Designing a minibinder against oxidized purine nucleoside triphosphate hydrolase

Target sequence: MKKTTLCFLMKDDEILLAAKKRSLSGFDVAIGKWNGIGGKVDEGESIKSAAVRELNEEVGVAALEDNLEEVGNIKFHFKDKPEWAQHMHVFVVRNWEGKPVETEEMKPQWYRHNDIPFDLMWADDKHWLPLVLAGRKVEGEFNFNEDGSAFTDFNVREI

Starting binder: MTEEDRKYIEELLEELKGMTPVEIPSKVIDNKDVIQEMELSDEDKAYLYREIIELMKKKSPNDDFLALLQVFIEEVIEGDENQ

Predicted starting complex, target first:
Amino acid sequence: MKKTTLCFLMKDDEILLAAKKRSLSGFDVAIGKWNGIGGKVDEGESIKSAAVRELNEEVGVAALEDNLEEVGNIKFHFKDKPEWAQHMHVFVVRNWEGKPVETEEMKPQWYRHNDIPFDLMWADDKHWLPLVLAGRKVEGEFNFNEDGSAFTDFNVREI
Amino acid sequence: MTEEDRKYIEELLEELKGMTPVEIPSKVIDNKDVIQEMELSDEDKAYLYREIIELMKKKSPNDDFLALLQVFIEEVIEGDENQ
Repeated sequence: MKKTTLCFLMKDDEILLAAKKRSLSGFDVAIGKWNGIGGKVDEGESIKSAAVRELNEEVGVAALEDNLEEVGNIKFHFKDKPEWAQHMHVFVVRNWEGKPVETEEMKPQWYRHNDIPFDLMWADDKHWLPLVLAGRKVEGEFNFNEDGSAFTDFNVREI
Repeated sequence: MTEEDRKYIEELLEELKGMTPVEIPSKVIDNKDVIQEMELSDEDKAYLYREIIELMKKKSPNDDFLALLQVFIEEVIEGDENQ
């Protein structure tokens, strides 16, 4: 099972989102989608270490592992393909060093909670992110069926 | 890219056209060793990746599904160390 991280920097009533810019080497489905900052957890790397590394690589922010509050566990499953399953660890970060910067690959932007562009985000986010913004912790499971359609079966609960 | 590699890639892409969005990543993964031994240029890798993802998009408009599965297609084409 692949493990991934997703971090939301938060201050007052704003969160930091970033949009993937056009890759120099190719096409990416994520181009034009806004999300938190994150990526894959490498072999032998702790989940929090990966989250900190991705924050620095993608937007130039330095955070300590102790600054990361885990607020979500979101799992994605594929019918008859257990090897494709992914477990996303969601963090809120309220303390860091530096200012988010635009890189060749990512464009960061602060959004007020009421202005979050859910229509330009991954479709699962609207089911769990509002709970996180309200200070809640969440657990979610999203199941893809045989034809690859999403959101035919999912569960989100507060924990 | 050699003419034999090009023909192999063209035949693979043609096979993928008849497959479902779930079958396409499975087929691409099954061809990992052959694709990686071709040592494609960055431009040829980008071409192959784009063609595969475009086929999946035509068959399923679900961007979440595509985004989660593109990581496996990237691993076949780019190799794990480029992740």

All structures and binding effects here are computed predictions, not experimental measurements.

The first step swaps the binder's aspartate 63 to valine, leucine 66 to phenylalanine and glutamate 75 to glutamine. As a result, predicted affinity drops sharply. In the starting design, Asp63 pairs with target Lys33, Leu66 rests on target Val29, and Glu75 pairs with target Lys2 and Lys40. The variant has no reliable placement, so lost charge pairing and added bulk are only possible causes.

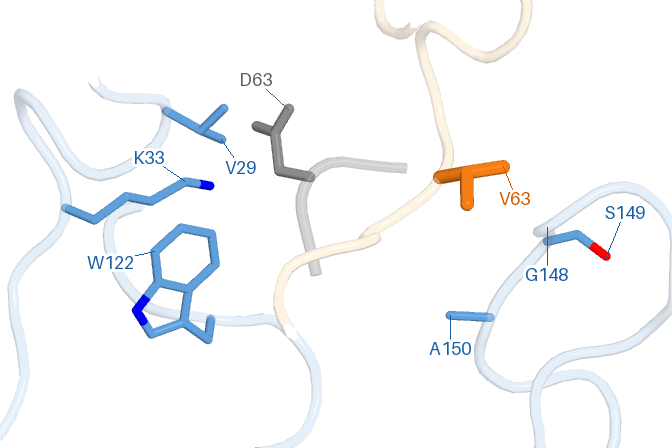
Aspartate 63 to valine, overlaid on the earlier pose near target Val29, Lys33 and Trp122, with the old side chain gray, the new one orange and target residues blue. Each close-up shows one of several predicted models, with close polar atoms joined by dashes; the discussion ignores those that don't recur across predictions.

Here's what swapping alanine 67 to isoleucine and leucine 69 to phenylalanine does to the starting binder: it greatly lowers predicted affinity. Both sit in the binder's fourth helix, Ala67 against target Trp122 and Leu69 against target Phe78 and Trp84. Larger side chains may not fit there, though the variant's position is too uncertain to tell.

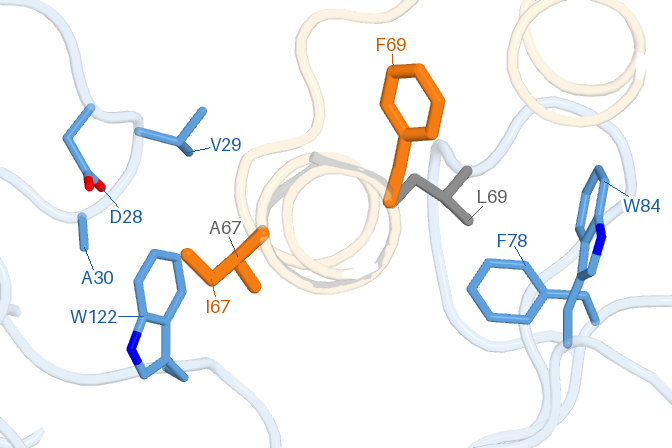
Alanine 67 to isoleucine and leucine 69 to phenylalanine, with target Phe78, Trp84 and Trp122.

Next come aspartate 63 to glutamate, phenylalanine 72 to proline and glutamate 75 to aspartate. Judged against the starting design, the variant's predicted hold is looser. No dependable pose emerges. The acidic swaps keep their charge but change their reach, while proline removes a ring lying against target Lys2 and Trp84 and may disrupt the fourth helix.

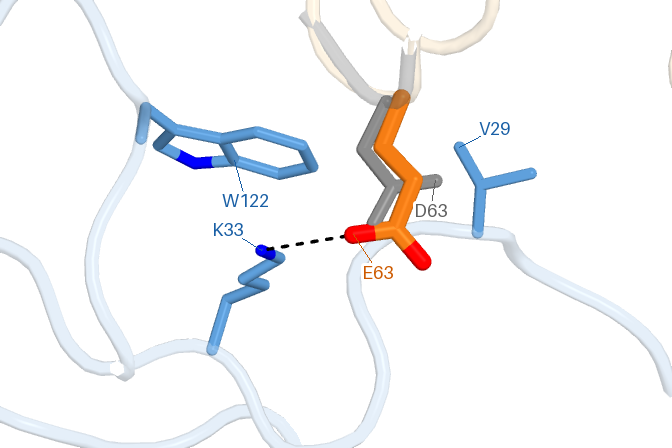
Aspartate 63 to glutamate, with target Val29, Lys33 and Trp122.

If tyrosine 49 is swapped to valine and lysine 57 to phenylalanine, the binder is predicted to bind much worse. In the third helix, Tyr49 only grazes target Phe27 and Asp28, while Lys57 lies against that same phenylalanine. The variant cannot be placed with confidence, and these modest contacts don't explain so large a loss.

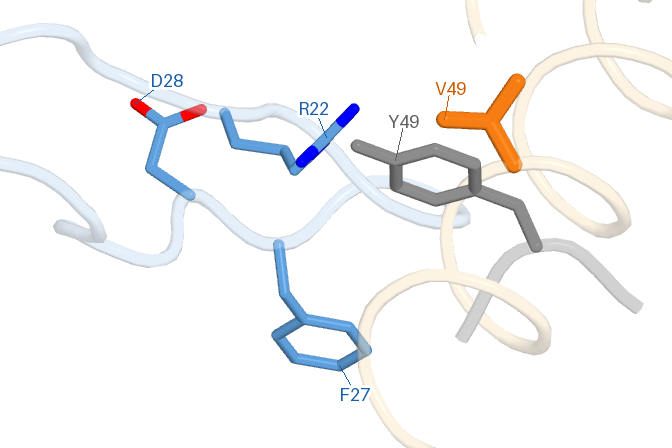
Tyrosine 49 to valine, with target Arg22, Phe27 and Asp28.

There is reason to expect that swapping valine 22 to tyrosine, proline 25 to threonine and leucine 68 to arginine makes binding stronger. Val22, in the second helix, touches only target Trp84. Tyrosine also reaches target Phe78, Lys81, Asn145 and Glu146 and hydrogen bonds to the backbone of target Lys79, while Thr25 stays on the tryptophan.

Like leucine, Arg68 lies against target Phe76, Phe78 and Phe144, but its charged tip adds a salt bridge to target Asp124. Both the broader ring and the longer chain plausibly help. All three swaps carry forward into the best design so far.

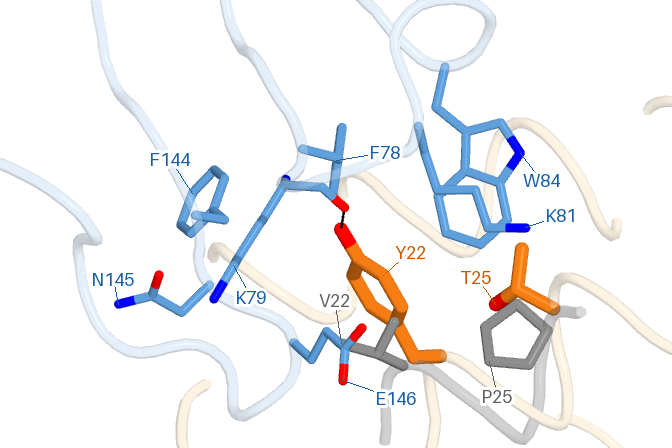
Valine 22 to tyrosine and proline 25 to threonine, with target Phe78, Lys79, Lys81 and Trp84.

The next step swaps lysine 57 to threonine and arginine 68 to lysine. As a result, predicted affinity holds about level. Thr57 settles against target Phe27, which lysine now only brushes. Lys68 still covers the three target phenylalanines but loses the bridge to target Asp124, suggesting that packing matters more here than that charge pair. Neither swap is kept.

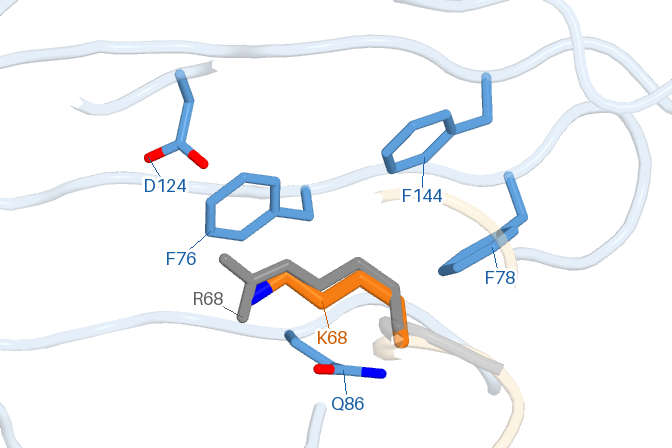
Arginine 68 to lysine, with target Phe76, Phe78, Gln86, Asp124 and Phe144.

Here's what serine 26 to isoleucine, phenylalanine 65 to glutamate and arginine 68 to tryptophan do together: they lower predicted affinity steeply. Phe65 spans target Phe78, Phe144, Asp147 and Gly148, whereas glutamate retains only the second of these. Ile26 adds contact with target Lys81, and Trp68 reaches target Thr4 but gives up the salt bridge. Putting a charge on an aromatic patch is a likely cost, though it isn't tested alone.

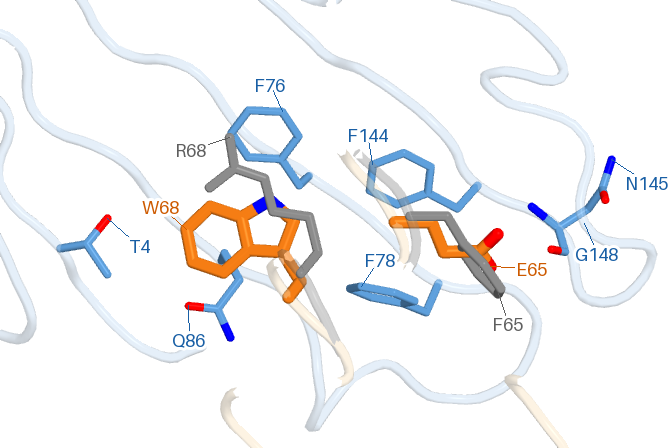
Arginine 68 to tryptophan and phenylalanine 65 to glutamate, with target Thr4, Phe76, Phe78 and Phe144.

Now take tyrosine 22 to histidine, threonine 25 to tryptophan and isoleucine 29 to glutamate. Against the best design so far, this variant's predicted hold is far looser. All three original side chains lean on target Trp84 from the second helix. The swaps may crowd that ring and place an acid beside it, but the model finds no trustworthy pose to confirm this.

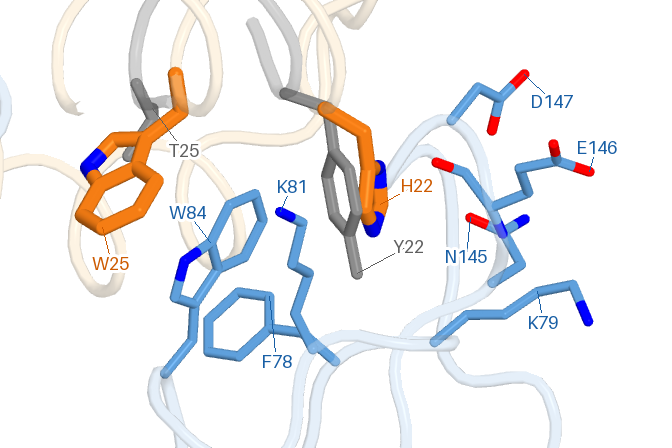
Tyrosine 22 to histidine and threonine 25 to tryptophan, with target Phe78, Lys81 and Trp84.

If lysine 57 is swapped to arginine and phenylalanine 72 to leucine, the binder is expected to bind better. Arg57 trades a glancing contact with target Phe27 for one with target Val29. Leu72 keeps the ring's partners, target Lys2 and Trp84. Nearby, binder Val71 gains packing on target Lys40 and Gln86, and binder Arg68 gains a hydrogen bond to that glutamine while losing its salt bridge. The smaller leucine may let the helix seat better. Both swaps carry forward.

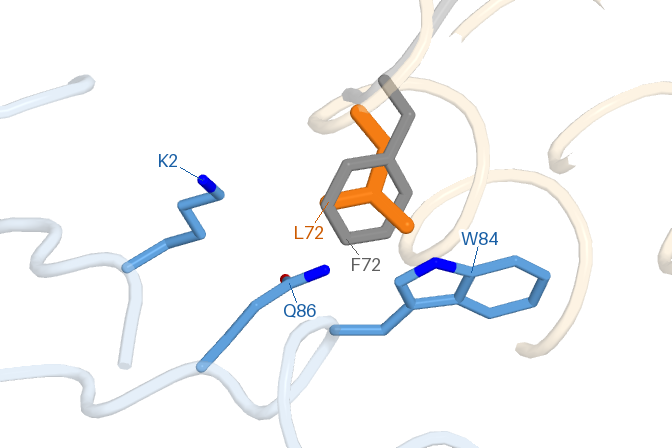
Phenylalanine 72 to leucine, with target Lys2, Trp84 and Gln86.

There is reason to expect that arginine 57 back to lysine, with proline 61 to methionine, leaves binding about as strong. Lys57 lies against target Phe27, and loop position 61 makes no lasting contact with either side chain. This hints that leucine supplied the previous gain. The best design so far is unchanged.

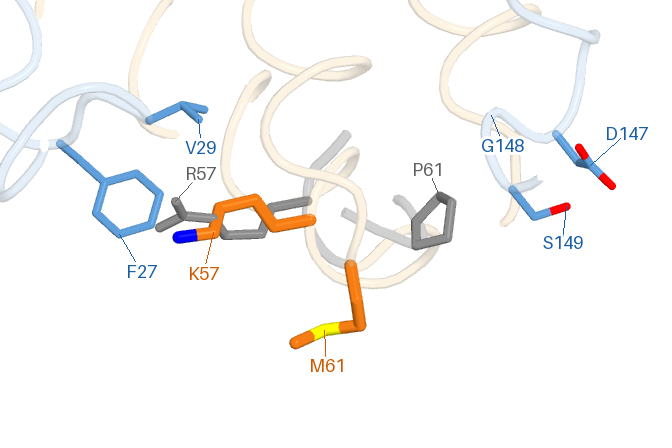
Arginine 57 to lysine and proline 61 to methionine, with target Phe27, Val29 and Asp147.

The next swaps are serine 60 to asparagine, aspartate 63 to proline and alanine 67 to glycine. As a result, predicted affinity increases. Ser60 has no steady partner, but asparagine hydrogen bonds to the backbone of target Asp147. Position 63 moves from target Val29 to Lys33, and it lies at the start of the fourth helix, where proline is often comfortable. Gly67 only skims target Trp122, which alanine rests on. All three are kept, with the credit unresolved.

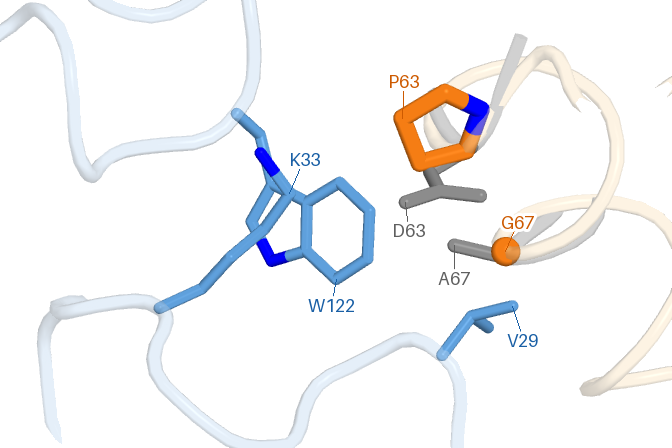
Aspartate 63 to proline and alanine 67 to glycine, with target Val29, Lys33 and Trp122.

Here's what tyrosine 49 to asparagine and leucine 66 to glutamate do to this binder: they cut predicted affinity heavily. Tyr49 has only a faint contact with target Phe27 to lose, but Leu66 covers target Val29. Neither replacement holds a steady contact. Losing that nonpolar packing is a plausible cause, and asparagine, a poor helix former, could contribute.

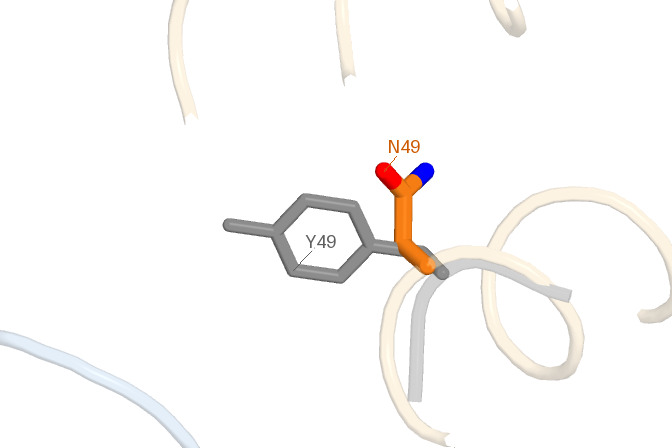
Tyrosine 49 to asparagine, with the old binder overlaid on the new pose and no target residue near enough to draw.

With tyrosine 22 swapped to lysine and leucine 69 to tryptophan, the predicted hold is much looser than in the best design so far. Lys22 finds a salt bridge to target Asp80 but loses tyrosine's backbone hydrogen bond and its contact with target Phe78. Trp69 only grazes that phenylalanine and leaves target Trp84, whereas leucine fits against both. The new charge pair apparently cannot repay the lost packing.

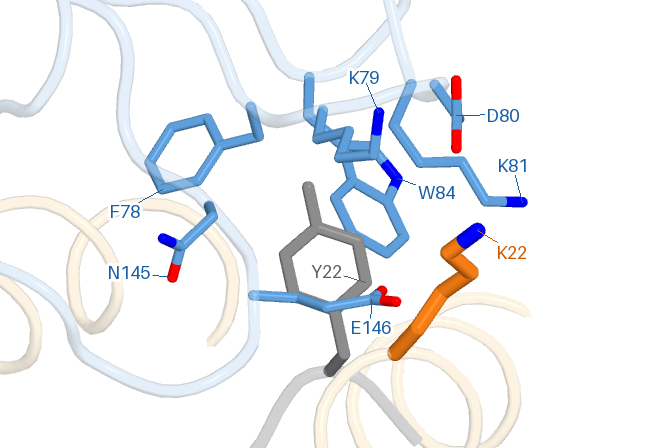
Tyrosine 22 to lysine, with target Phe78, Lys79, Asp80, Lys81 and Trp84.

If tyrosine 22 is swapped to histidine and glutamate 54 to lysine, the binder is predicted to bind worse. Position 54 lies against target Phe27 either way. His22 keeps the hydrogen bond to the backbone of target Lys79 but no longer reaches target Phe78 or Asn145. The smaller ring may cover too little, although the charge reversal could also matter.

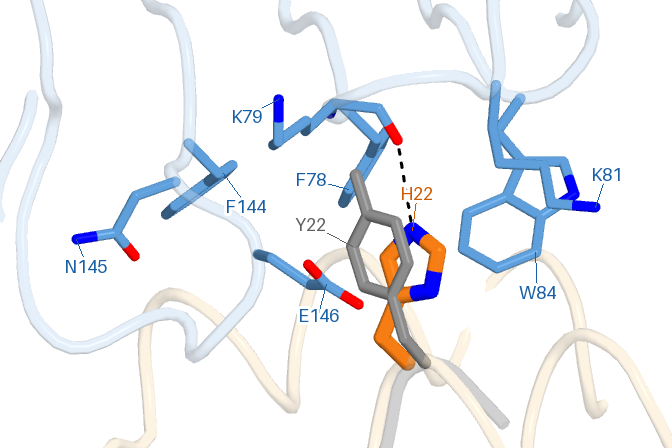
Tyrosine 22 to histidine, with target Phe78, Lys79, Trp84 and Asn145.

There is reason to expect that asparagine 60 to phenylalanine and glutamine 70 to lysine make binding much weaker. Phe60 lies against target Asp147 and Gly148, but its side chain cannot make asparagine's hydrogen bond. Gln70 hydrogen bonds to target Asp28 and the backbone of target Val29, and lysine replaces these with a salt bridge to the aspartate. Exposed backbone may suit neutral amides better.

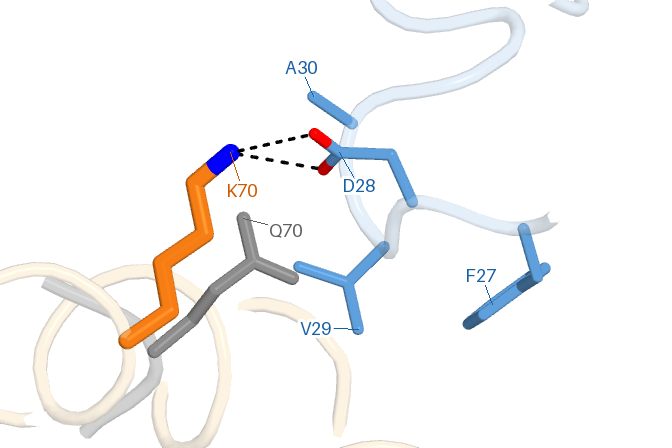
Glutamine 70 to lysine, with target Phe27, Asp28 and Val29.

Another step swaps proline 63 to alanine, leucine 66 to lysine and arginine 68 to tyrosine. As a result, predicted affinity falls a long way. The binder shifts on the target. Ala63 leaves target Lys33 for Gly148, and Lys66 leaves target Val29 for Trp122 and Asp124. Tyr68 reaches target Trp84 and Asn145 but loses target Phe76 and the hydrogen bonds to target Gln86. The new contacts seem to come at the expense of a better seating.

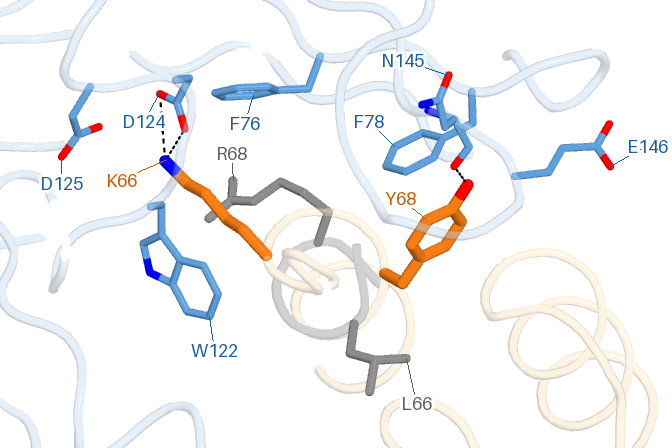
Arginine 68 to tyrosine and leucine 66 to lysine, with target Phe76, Phe78, Trp122 and Asp124.

Here's what proline 21 to alanine and tyrosine 49 to isoleucine do to this binder: they raise predicted affinity. Neither new side chain touches the target steadily, and the faint contact with target Phe27 disappears. Elsewhere, binder Ser26 hydrogen bonds to target Lys81 and binder Asn62 to the backbone of target Ser149, while binder Gln70 loses its hydrogen bonds. Direct contacts don't explain the gain, which may reflect the binder's own fold. Both swaps carry forward.

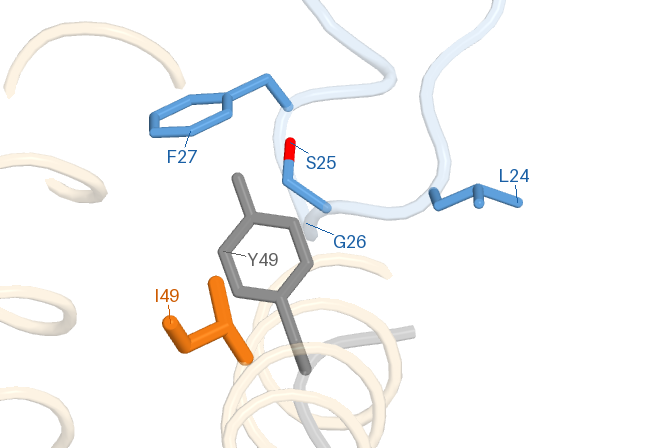
Tyrosine 49 to isoleucine, with target Leu24, Ser25, Gly26 and Phe27.

Then come tyrosine 22 to asparagine, glutamate 74 to tryptophan and aspartate 80 to asparagine. Judged against the best design so far, the predicted hold is looser. Asn22 hydrogen bonds to the backbone of target Glu146 but keeps only target Trp84 of tyrosine's packing partners. Trp74 trades a salt bridge to target Lys40 for contact with target Asp28. Asn80 removes a like-charge pairing with target Glu43, apparently too little to compensate.

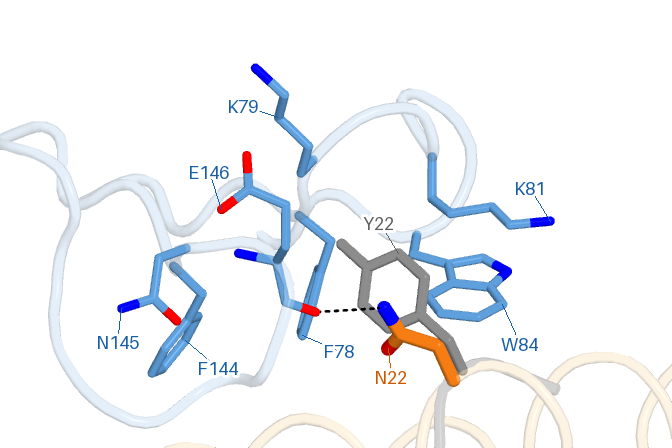
Tyrosine 22 to asparagine, with target Phe78, Lys79, Trp84 and Glu146.

The best design overall is the one that gained Ala21 and Ile49. It has a confidently modelled interface and is predicted to bind far better than the start.

Final binder: MTEEDRKYIEELLEELKGMTAYEITSKVIDNKDVIQEMELSDEDKAYLIREIIELMRKKNPNPDFLGRLQVLIEEVIEGDENQ

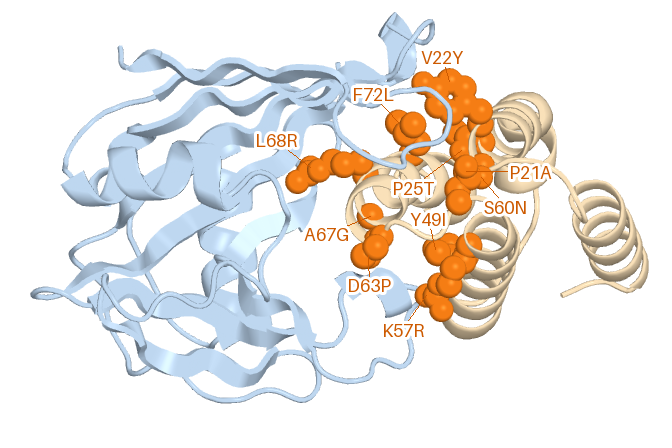
The final complex, with the target pale blue, the binder pale orange and side chains changed from the start as orange spheres.

The predictions favor a binder that covers the target's aromatic patch of Phe76, Phe78, Trp84 and Phe144. On the binder, that means tyrosine at 22 for breadth and a backbone hydrogen bond, phenylalanine at 65, and leucines at 69 and 72, with Thr25 and Ile29 also on the target tryptophan. Position 68 appears to want a flexible chain such as arginine or lysine, with the salt bridge optional.

Around that core, the predictions favor binder Leu66 on target Val29, proline at 63 and little bulk at 67. Binder asparagines at 60 and 62 bond to the target's loop backbone from Asp147 to Ser149, while binder glutamates at 74, 75 and 78 meet target Lys2 and Lys40.

They disfavor replacing binder Tyr22, putting rings at 68 or 69, charging 65 or 66, and giving up packing or backbone hydrogen bonds for a new salt bridge. Every step combines swaps, so these preferences are inferences rather than isolated effects.